The starting design was an antibody Fv, a heavy and a light variable domain, set against a chitin-binding type-3 domain-containing protein. Loops from both chains gathered around a short helical stretch of the target, while the heavy chain also reached neighbouring loops and a strand. All structures and binding outcomes described here were computed, and none was measured.

Target sequence: MLYVGSTYPSNVAVGSKNAKAVFRGSTPQWAPPWQAGVRYTTGDIVRNNSGFYRCIADHNATSLEEPGIAGKTSWRYRWQTI

Starting design: VH: DVQLQESGPSLVKPSQTLSLTCSVTGDSIDLEGVSWIRKFPGNRLEYMGFVADDDFVFYNPSLKSRISITRDTSKNQYYLDLNSVTTEDTATYYCANLELEYWGQGTLVTVSA VL: DIVLTQSPATLSVTPGNSVSLSCRASQSVSNELHWYQQKSHESPRLLIKYASQSVSGIPSRFSGSGSGTDFTLSINSVETEDFGMYFCQQSRRPPPTFGGGTKLEIK

Here is the predicted structure of the unmutated complex.
């Protein structure tokens, strides 16, 4: 997991471009934190809590789809655990 | 407590559209959306799709875009339309919440000439 | 789609005896496997969620175990009201899928 000190960064840049995600091999190390109200498209990668997720259906994020919430399955139609 | 109840015709002719309504009573705010499931003769269950209360929809790819699931929040009603039905669509149709914890009583729909 | 295979198809039991019903997934579903009972002319009733979690209002004689691909529903000391169909269902990968069911009947 990528941290700056004890902080998980809200953004990572490579030169003048913001990274969409950071991997070590096939293992994700950083992705933008998931946020309600954001428009996500298929292929977008987010982090939520300790998990990483890939968007599998275009949608506007609401609390109904927060990825990785225990005891809820509705987010699995919009996010896939990676 | 939440209660779900399916309604609609019990007989539909081939090539027509099967249209069903799920009426939700009780604490509908906690439901988060409605799923549709059908049970064929021979006890095979098929998940058809859902509409969530944020208007996101999912359809089982097996239904090849014949399916439409919609809702009317002012009536606490959810709707299933299945187009171009054949006798293979004869089944008992259920509505349920997204987590499949609360189910309606089911309605048998027969597709026959 | 993930295929769930239930065995046996029919299980005959004398009330008072205990039984185990099997559900096997074609690929890992982690703990995201749920069990339903359906009696004649009734809708499905959730018995066990997430492989082994109890559901409010369900008798404690129902218990579940397993993870990954192999899952078991156990009914300790079967009662006459327990006869009917039992289905497993996975929620790991859309679409949700159901097993073919096990019929529990009186011996």
């Amino acid at each position: 997991m990528l941290y700056v000190g004890s902080t998980y960064p809200s953004n990572v840049a490579v030169g003048s471009k913001n990274a969409k995600a950071v991997f070590r091999g096939s293992t994700p190390q950083w992705a933008p934190p998931w946020q309600a109200g954001v428009r996500y498209t298929t292929g977008d990668i987010v982090r939520n809590n300790s998990g990483f997720y890939r968007c599998i259906a275009d949608h506007n994020a609401t609390s109904l789809e927060e990825p990785g919430i225990a005891g809820k399955t509705s987010w699995r139609y919009r996010w896939q655990t990676i | 407590d939440v209660q779900l109840q399916e309604s609609g015709p019990s007989l539909v002719k081939p090539s027509q559209t099967l249209s069903l309504t799920c009426s939700v009573t009780g604490d509908s705010i906690d439901l988060e959306g409605v799923s549709w499931i059908r049970k064929f003769p021979g006890n095979r269950l098929e998940y058809m799709g859902f509409v969530a209360d944020d208007d996101f929809v999912f359809y089982n790819p097996s239904l090849k875009s014949r399916i439409s699931i919609t809702r009317d929040t002012s009536k606490n009603q959810y709707y299933l339309d299945l187009n171009s039905v054949t006798t293979e669509d004869t089944a008992t149709y259920y509505c349920a919440n997204l987590e499949l914890e609360y189910w309606g009583q089911g309605t048998l729909v027969t597709v026959s000439a | 789609d993930i295929v769930l295979t239930q065995s046996p198809a029919t299980l005959s039991v004398t009330p008072g005896n205990s039984v185990s019903l099997s559900c096997r997934a074609s690929q890992s579903v982690s703990n995201e496997l749920h069990w339903y009972q359906q009696k004649s002319h009734e809708s499905p009733r959730l018995l066990i969620k997430y492989a082994s979690q109890s559901v409010s209002g369900i008798p404690s004689r129902f218990s579940g175990s397993g993870s990954g691909t192999d899952f078991t529903l156990s009914i300790n000391s079967v009662e006459t009201e327990d006869f009917g169909m039992y289905f497993c269902q996975q929620s790991r990968r859309p679409p949700p899928t159901f097993g073919g069911g096990t019929k529990l009947e009186i011996k």

Numbering runs sequentially along each chain, without an antibody numbering scheme. Binder residues are labelled heavy or light, and unlabelled residues belong to the target.

Tyr77, in the helical stretch, lay against heavy Phe50, Phe56 and Phe58 and light Pro94 and Pro96. Around it, heavy Glu32 formed a salt bridge with Lys72, heavy Asp54 with Arg78, and light Glu32 with Arg76. This design was the first baseline, and any variant that beat the baseline replaced it.

The first variant was light R92W + P94F, both in CDR-L3. Light Arg92 sat near the like charge of Arg76, and light Pro94 rested against Arg76 and Tyr77. The short version for this pair: likely much worse binding. The variant could not be placed reliably on the target, so there were no new contacts to read. Two large rings may have crowded the loop, but their effects could not be separated.

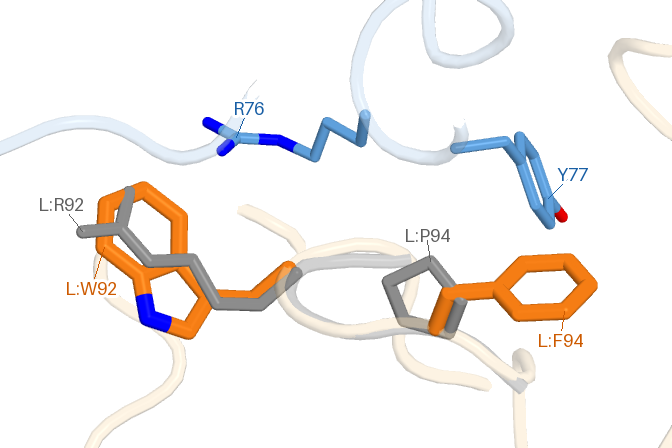
Light R92W + P94F laid onto the earlier design's pose near Arg76 and Tyr77, with old side chains gray, new ones orange and target residues blue. Each close-up shows one of several predicted models, with close polar atoms joined by dashes; some don't hold up in repeat predictions, and the text doesn't count them.

Next came light Y50H + P94V. Light Tyr50 touched Gly71, while light Pro94 met Arg76 and Tyr77. After these changes, the binder was predicted to show a large loss in affinity relative to the baseline. Its position on the target was uncertain. Valine is close to proline in size but does not lock the backbone, so loop shape may have mattered, as may the smaller, more polar histidine.

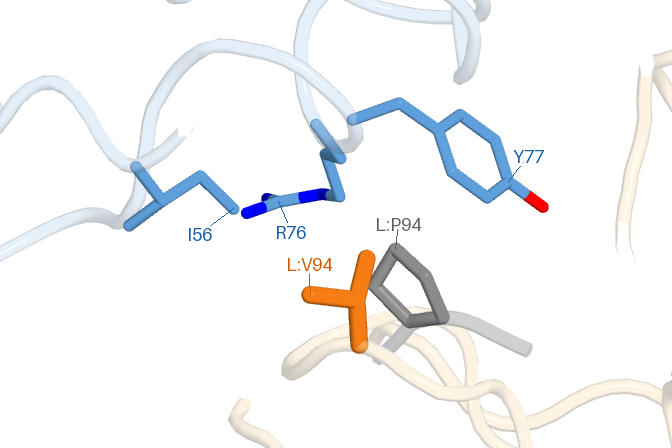
Light P94V with Ile56, Arg76 and Tyr77.

Light P94F + P96F replaced both prolines that lay against Tyr77. This variant was expected to lose much of its affinity for the target, and no trustworthy complex emerged. Phenylalanine can stack with tyrosine, but it needs room, and exchanging two prolines probably also altered the turn of CDR-L3.

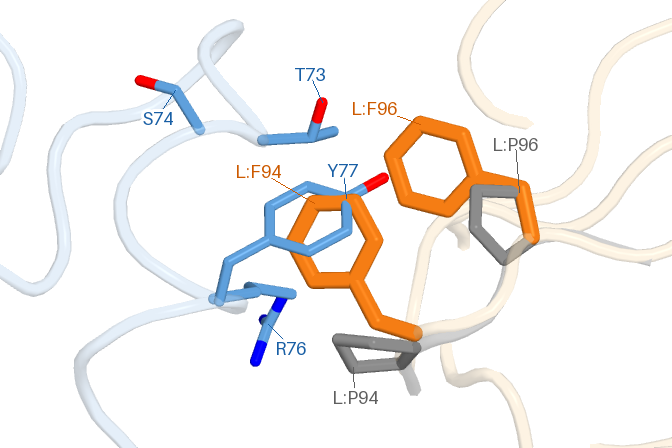
Light P94F + P96F laid onto the earlier design's pose, with Thr73, Ser74, Arg76 and Tyr77.

Light E32R reversed the charge of the CDR-L1 residue that formed a salt bridge with Arg76. Given this change, the model expected sharply diminished binding. It found no convincing arrangement of the complex. The likely reason was electrostatic, since an attraction to Arg76 had been exchanged for a repulsion.

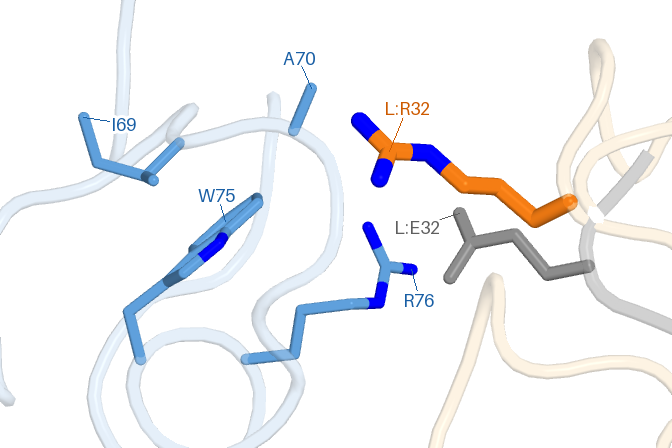
Light E32R with Ile69, Ala70, Trp75 and Arg76.

Heavy L98V shortened a CDR-H3 residue that only grazed Thr73 and Ser74. With it, the complex was predicted to be more stable. Heavy Val98 settled against Ser74, and heavy Glu32 gained a hydrogen bond to the same serine. Heavy Tyr47, a framework residue, now touched Tyr77 and hydrogen-bonded to it. The more compact side chain probably let the surrounding surface sit closer to the helix. Heavy L98V was carried forward.

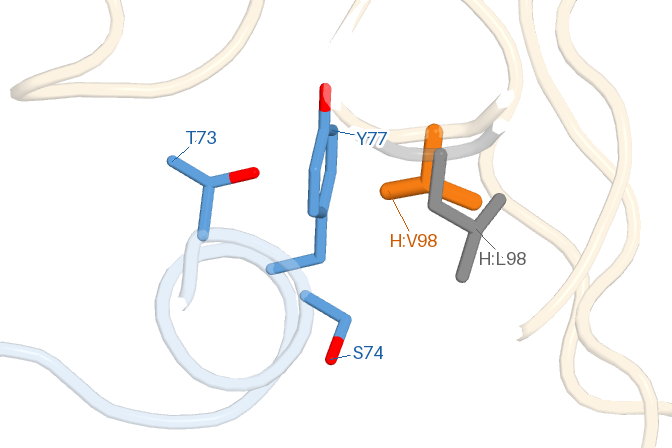
Heavy L98V with Thr73, Ser74 and Tyr77.

Heavy D54Q + E99W changed two acidic residues. Heavy Asp54 bridged to Arg78, hydrogen-bonded to Thr62 and touched Leu64. Heavy Glu99 lay along Lys72 and hydrogen-bonded to the side chain and backbone of Thr73. In short, binding was likely to be much worse. No dependable binding geometry was found. Glutamine lacks the charge for a salt bridge and tryptophan cannot accept hydrogen bonds as a carboxylate does, so either change could have been responsible.

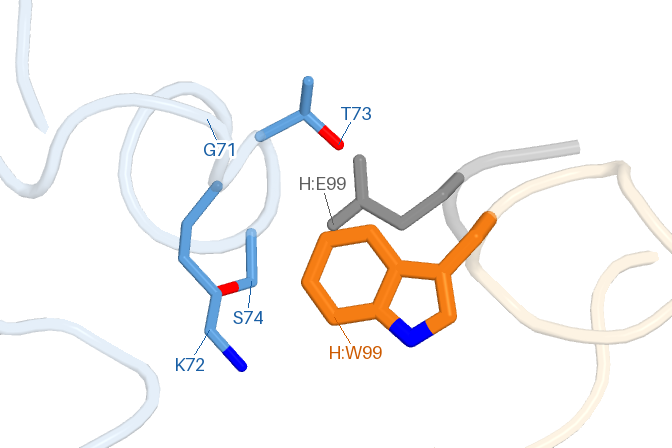
Heavy E99W with Gly71, Lys72, Thr73 and Ser74.

Light P94M changed only the proline beside Arg76 and Tyr77. The binder was predicted to suffer a large loss in affinity against the baseline, and its placement became unreliable. Here the loss belonged to this position alone. Methionine is hydrophobic and adaptable, which suggests that proline supplied something more, probably a compact shape and a constrained backbone.

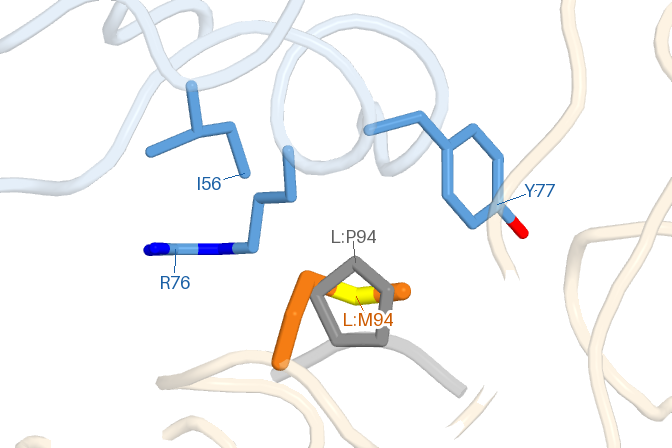
Light P94M with Ile56, Arg76 and Tyr77.

Heavy F56L + light S91T followed. Heavy Phe56 spread across Ala57, His59, Tyr77 and Arg78, and light Ser91 touched Thr73. The variant was expected to lose affinity. Light Thr91 still met Thr73, while heavy Leu56 kept His59 and Arg78 but exchanged Ala57 and Tyr77 for Glu65. Heavy Asp54 lost its salt bridge and ended up near the like charge of Glu65, and hydrogen bonds to Ser74 and Gly71 disappeared. A new backbone hydrogen bond from heavy Val57 to Arg78 apparently did not compensate. CDR-H2 may have shifted without its flat ring, although the threonine could also have contributed.

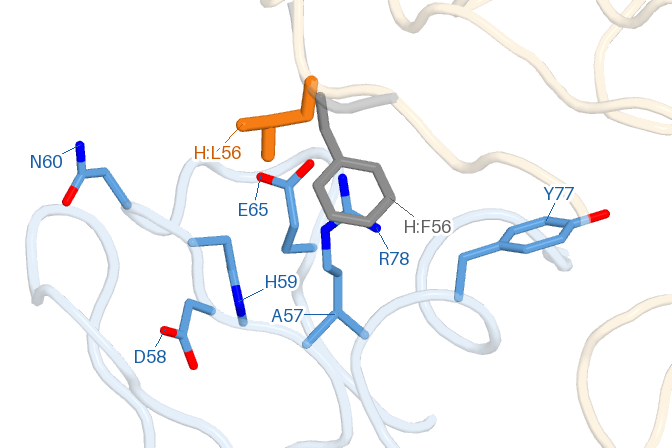
Heavy F56L with nearby target residues, including Ala57, His59, Glu65, Tyr77 and Arg78.

Light E32D + Y50F shortened the acid paired with Arg76 and removed the hydroxyl from a tyrosine that, in this baseline, touched Gly71 and hydrogen-bonded to its backbone. Given these changes, the model expected improved binding. Light Asp32 kept the salt bridge, and light Phe50 lay across Gly71, Lys72 and Thr73. Heavy Glu99 gained hydrogen bonds to the side chain and backbone of Ser74, while heavy Glu32 lost its bond there and heavy Phe56 left Tyr77. Broader ring contact and a shorter charged link may have seated the helix more snugly. Neither change was tried alone, and both entered the baseline.

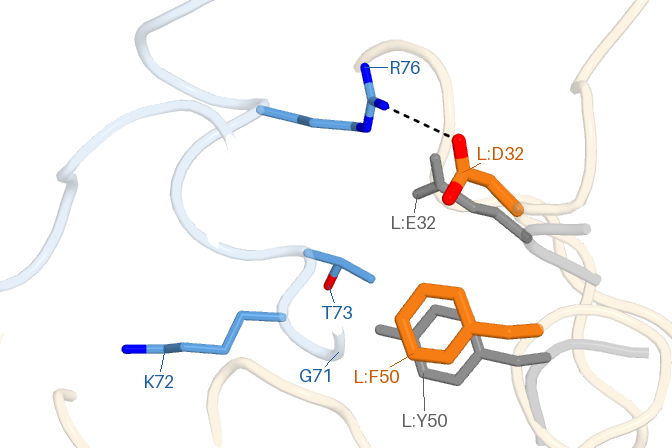
Light E32D + Y50F with Gly71, Lys72, Thr73 and Arg76.

Heavy D54E + light P94T lengthened the acid that held Thr62, Leu64 and Arg78, and replaced a proline that now touched Ile56 as well as Arg76 and Tyr77. The resulting complex was predicted to be far less stable. Heavy Glu54 made no consistent contact with the target, and light Thr94 retained only Tyr77. Heavy Phe56 also left His59, and heavy Glu99 lost its bond to the Ser74 side chain. Charge alone seemed insufficient at heavy position 54, though both changed sites had given up contacts.

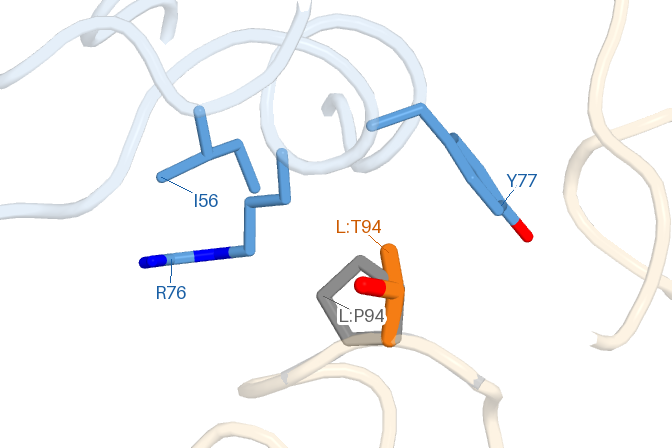
Light P94T with Ile56, Arg76 and Tyr77.

Heavy F56W + light R92D enlarged the ring against Ala57, His59 and Arg78, and reversed the charge of an arginine touching Arg76. The verdict for this pair was likely much worse binding, with no credible placement on the target. An acid near Arg76 looks sensible on paper, and tryptophan may simply have been too large for its site, but there were no contacts to settle the question.

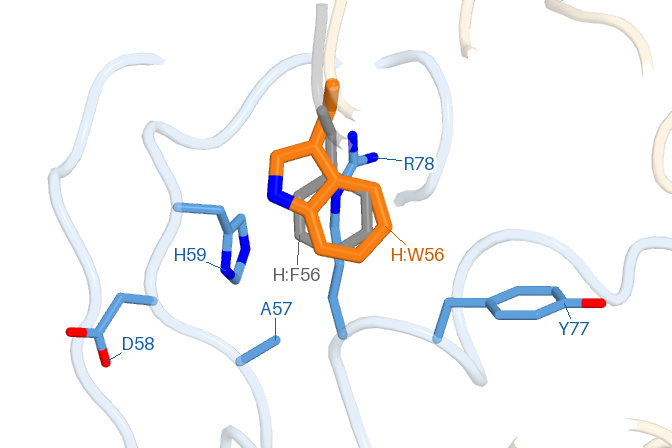
Heavy F56W with Ala57, Asp58, His59, Tyr77 and Arg78.

Heavy D54E + light S91N again lengthened the partner of Thr62 and Arg78, this time also enlarging the serine against Thr73. A large loss in affinity was predicted, and the binding geometry was unresolved. Both variants containing heavy Glu54 had now fared badly, hinting that aspartate's shorter reach mattered, though asparagine might also have crowded Thr73.

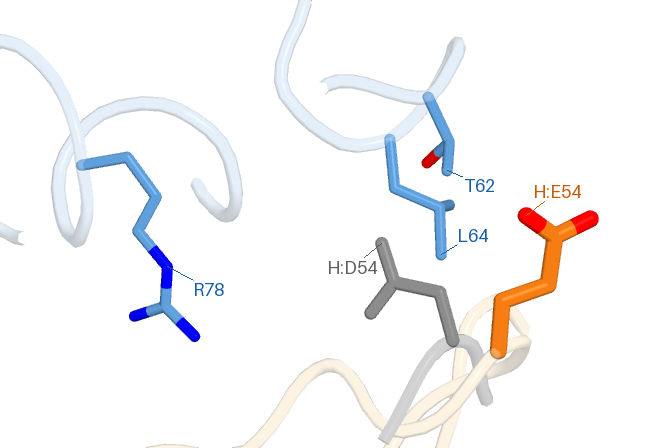
Heavy D54E with Thr62, Leu64 and Arg78.

Heavy F50G + light R92W removed a ring from beside Tyr77 and replaced the arginine that pressed against Arg76. This variant was expected to gain affinity. Heavy Gly50 had no lasting target contact, while light Trp92 lay against Arg76. Tryptophan removes the repulsion and offers an aromatic face that suits arginine, a plausible source of the gain. The contacts did not show whether glycine helped or was merely tolerated. Both changes were kept, and the result cast suspicion on light P94F in the first variant, which had contained the same tryptophan.

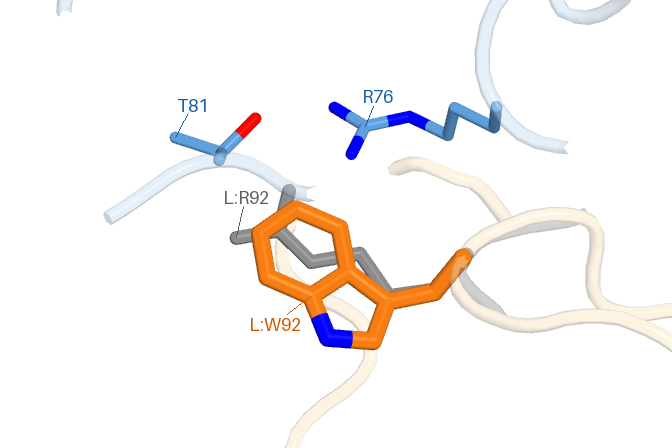
Light R92W with Arg76 and Thr81.

Heavy D54Y + light F50E replaced the acid bound to Thr62 and Arg78 and the ring covering Gly71, Lys72 and Thr73. The model expected greatly diminished binding and could not settle on a reliable complex. Tyrosine could not preserve the salt bridge, and glutamate, despite the nearby Lys72, probably made a poor substitute for a broad nonpolar surface.

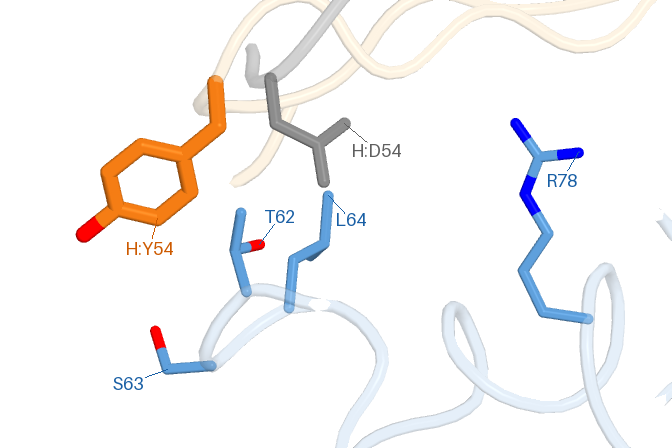
Heavy D54Y with Thr62, Ser63, Leu64 and Arg78.

Heavy E32V + light P94Y changed the acid that bridged to Lys72 and touched Leu64, along with the proline now resting on Ile56 and Tyr77. The complex was predicted to be less stable. Heavy Val32 only brushed Glu65, and light Tyr94 kept Tyr77 but not Ile56. Heavy Tyr47 lost its hydrogen bond to Tyr77, and heavy Asp54 left Thr62. New backbone hydrogen bonds, from heavy Val98 to Tyr77 and light Ser91 to Arg76, apparently could not offset these losses and the missing salt bridge.

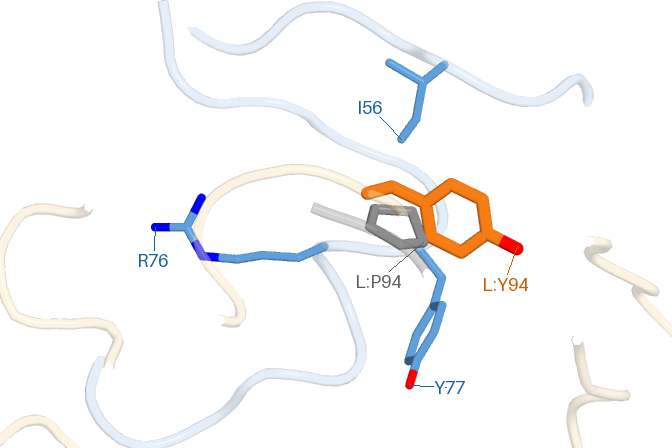
Light P94Y with Ile56, Arg76 and Tyr77.

The best design overall therefore carried heavy F50G + L98V and light E32D + Y50F + R92W. It was predicted to bind far better than the starting design, with a confidently modelled interface.

Final design: VH: DVQLQESGPSLVKPSQTLSLTCSVTGDSIDLEGVSWIRKFPGNRLEYMGGVADDDFVFYNPSLKSRISITRDTSKNQYYLDLNSVTTEDTATYYCANVELEYWGQGTLVTVSA VL: DIVLTQSPATLSVTPGNSVSLSCRASQSVSNDLHWYQQKSHESPRLLIKFASQSVSGIPSRFSGSGSGTDFTLSINSVETEDFGMYFCQQSWRPPPTFGGGTKLEIK

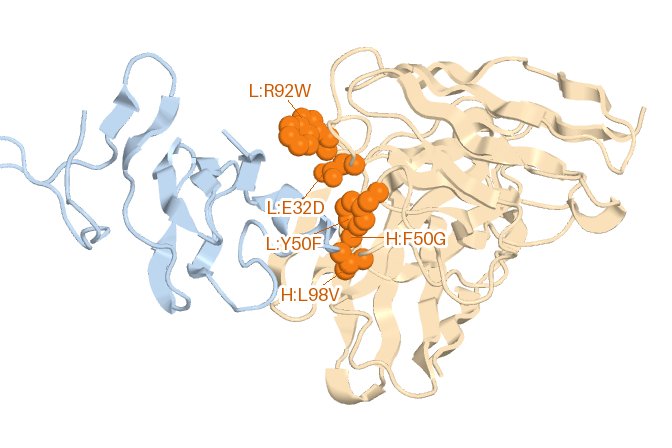
The final complex, with the target pale blue, the binder pale orange and side chains that differ from the start as orange spheres.

For this target, the predictions favored an acid facing each basic residue at the site: heavy Glu32 for Lys72, light Asp32 for Arg76 and heavy Asp54 for Arg78, with heavy Glu99 hydrogen-bonding to Thr73 and Ser74. They favored aromatic surfaces alongside, with light Phe50 over Gly71 to Thr73, light Trp92 against Arg76, and heavy Phe56 on Ala57, His59 and Arg78. Tyr77 was held by heavy Tyr47 and Phe58 and light Pro94 and Pro96, and did not appear to need a ring at heavy position 50. Compact side chains, heavy Val98 and light Ser91, suited Ser74 and Thr73.

The clearest things to avoid, each tested alone, were a positive charge at light position 32 and methionine in place of light Pro94. Every other variant that replaced that proline also lost predicted affinity, as did every variant that altered heavy Asp54 or Phe56, although those changes always came paired with another.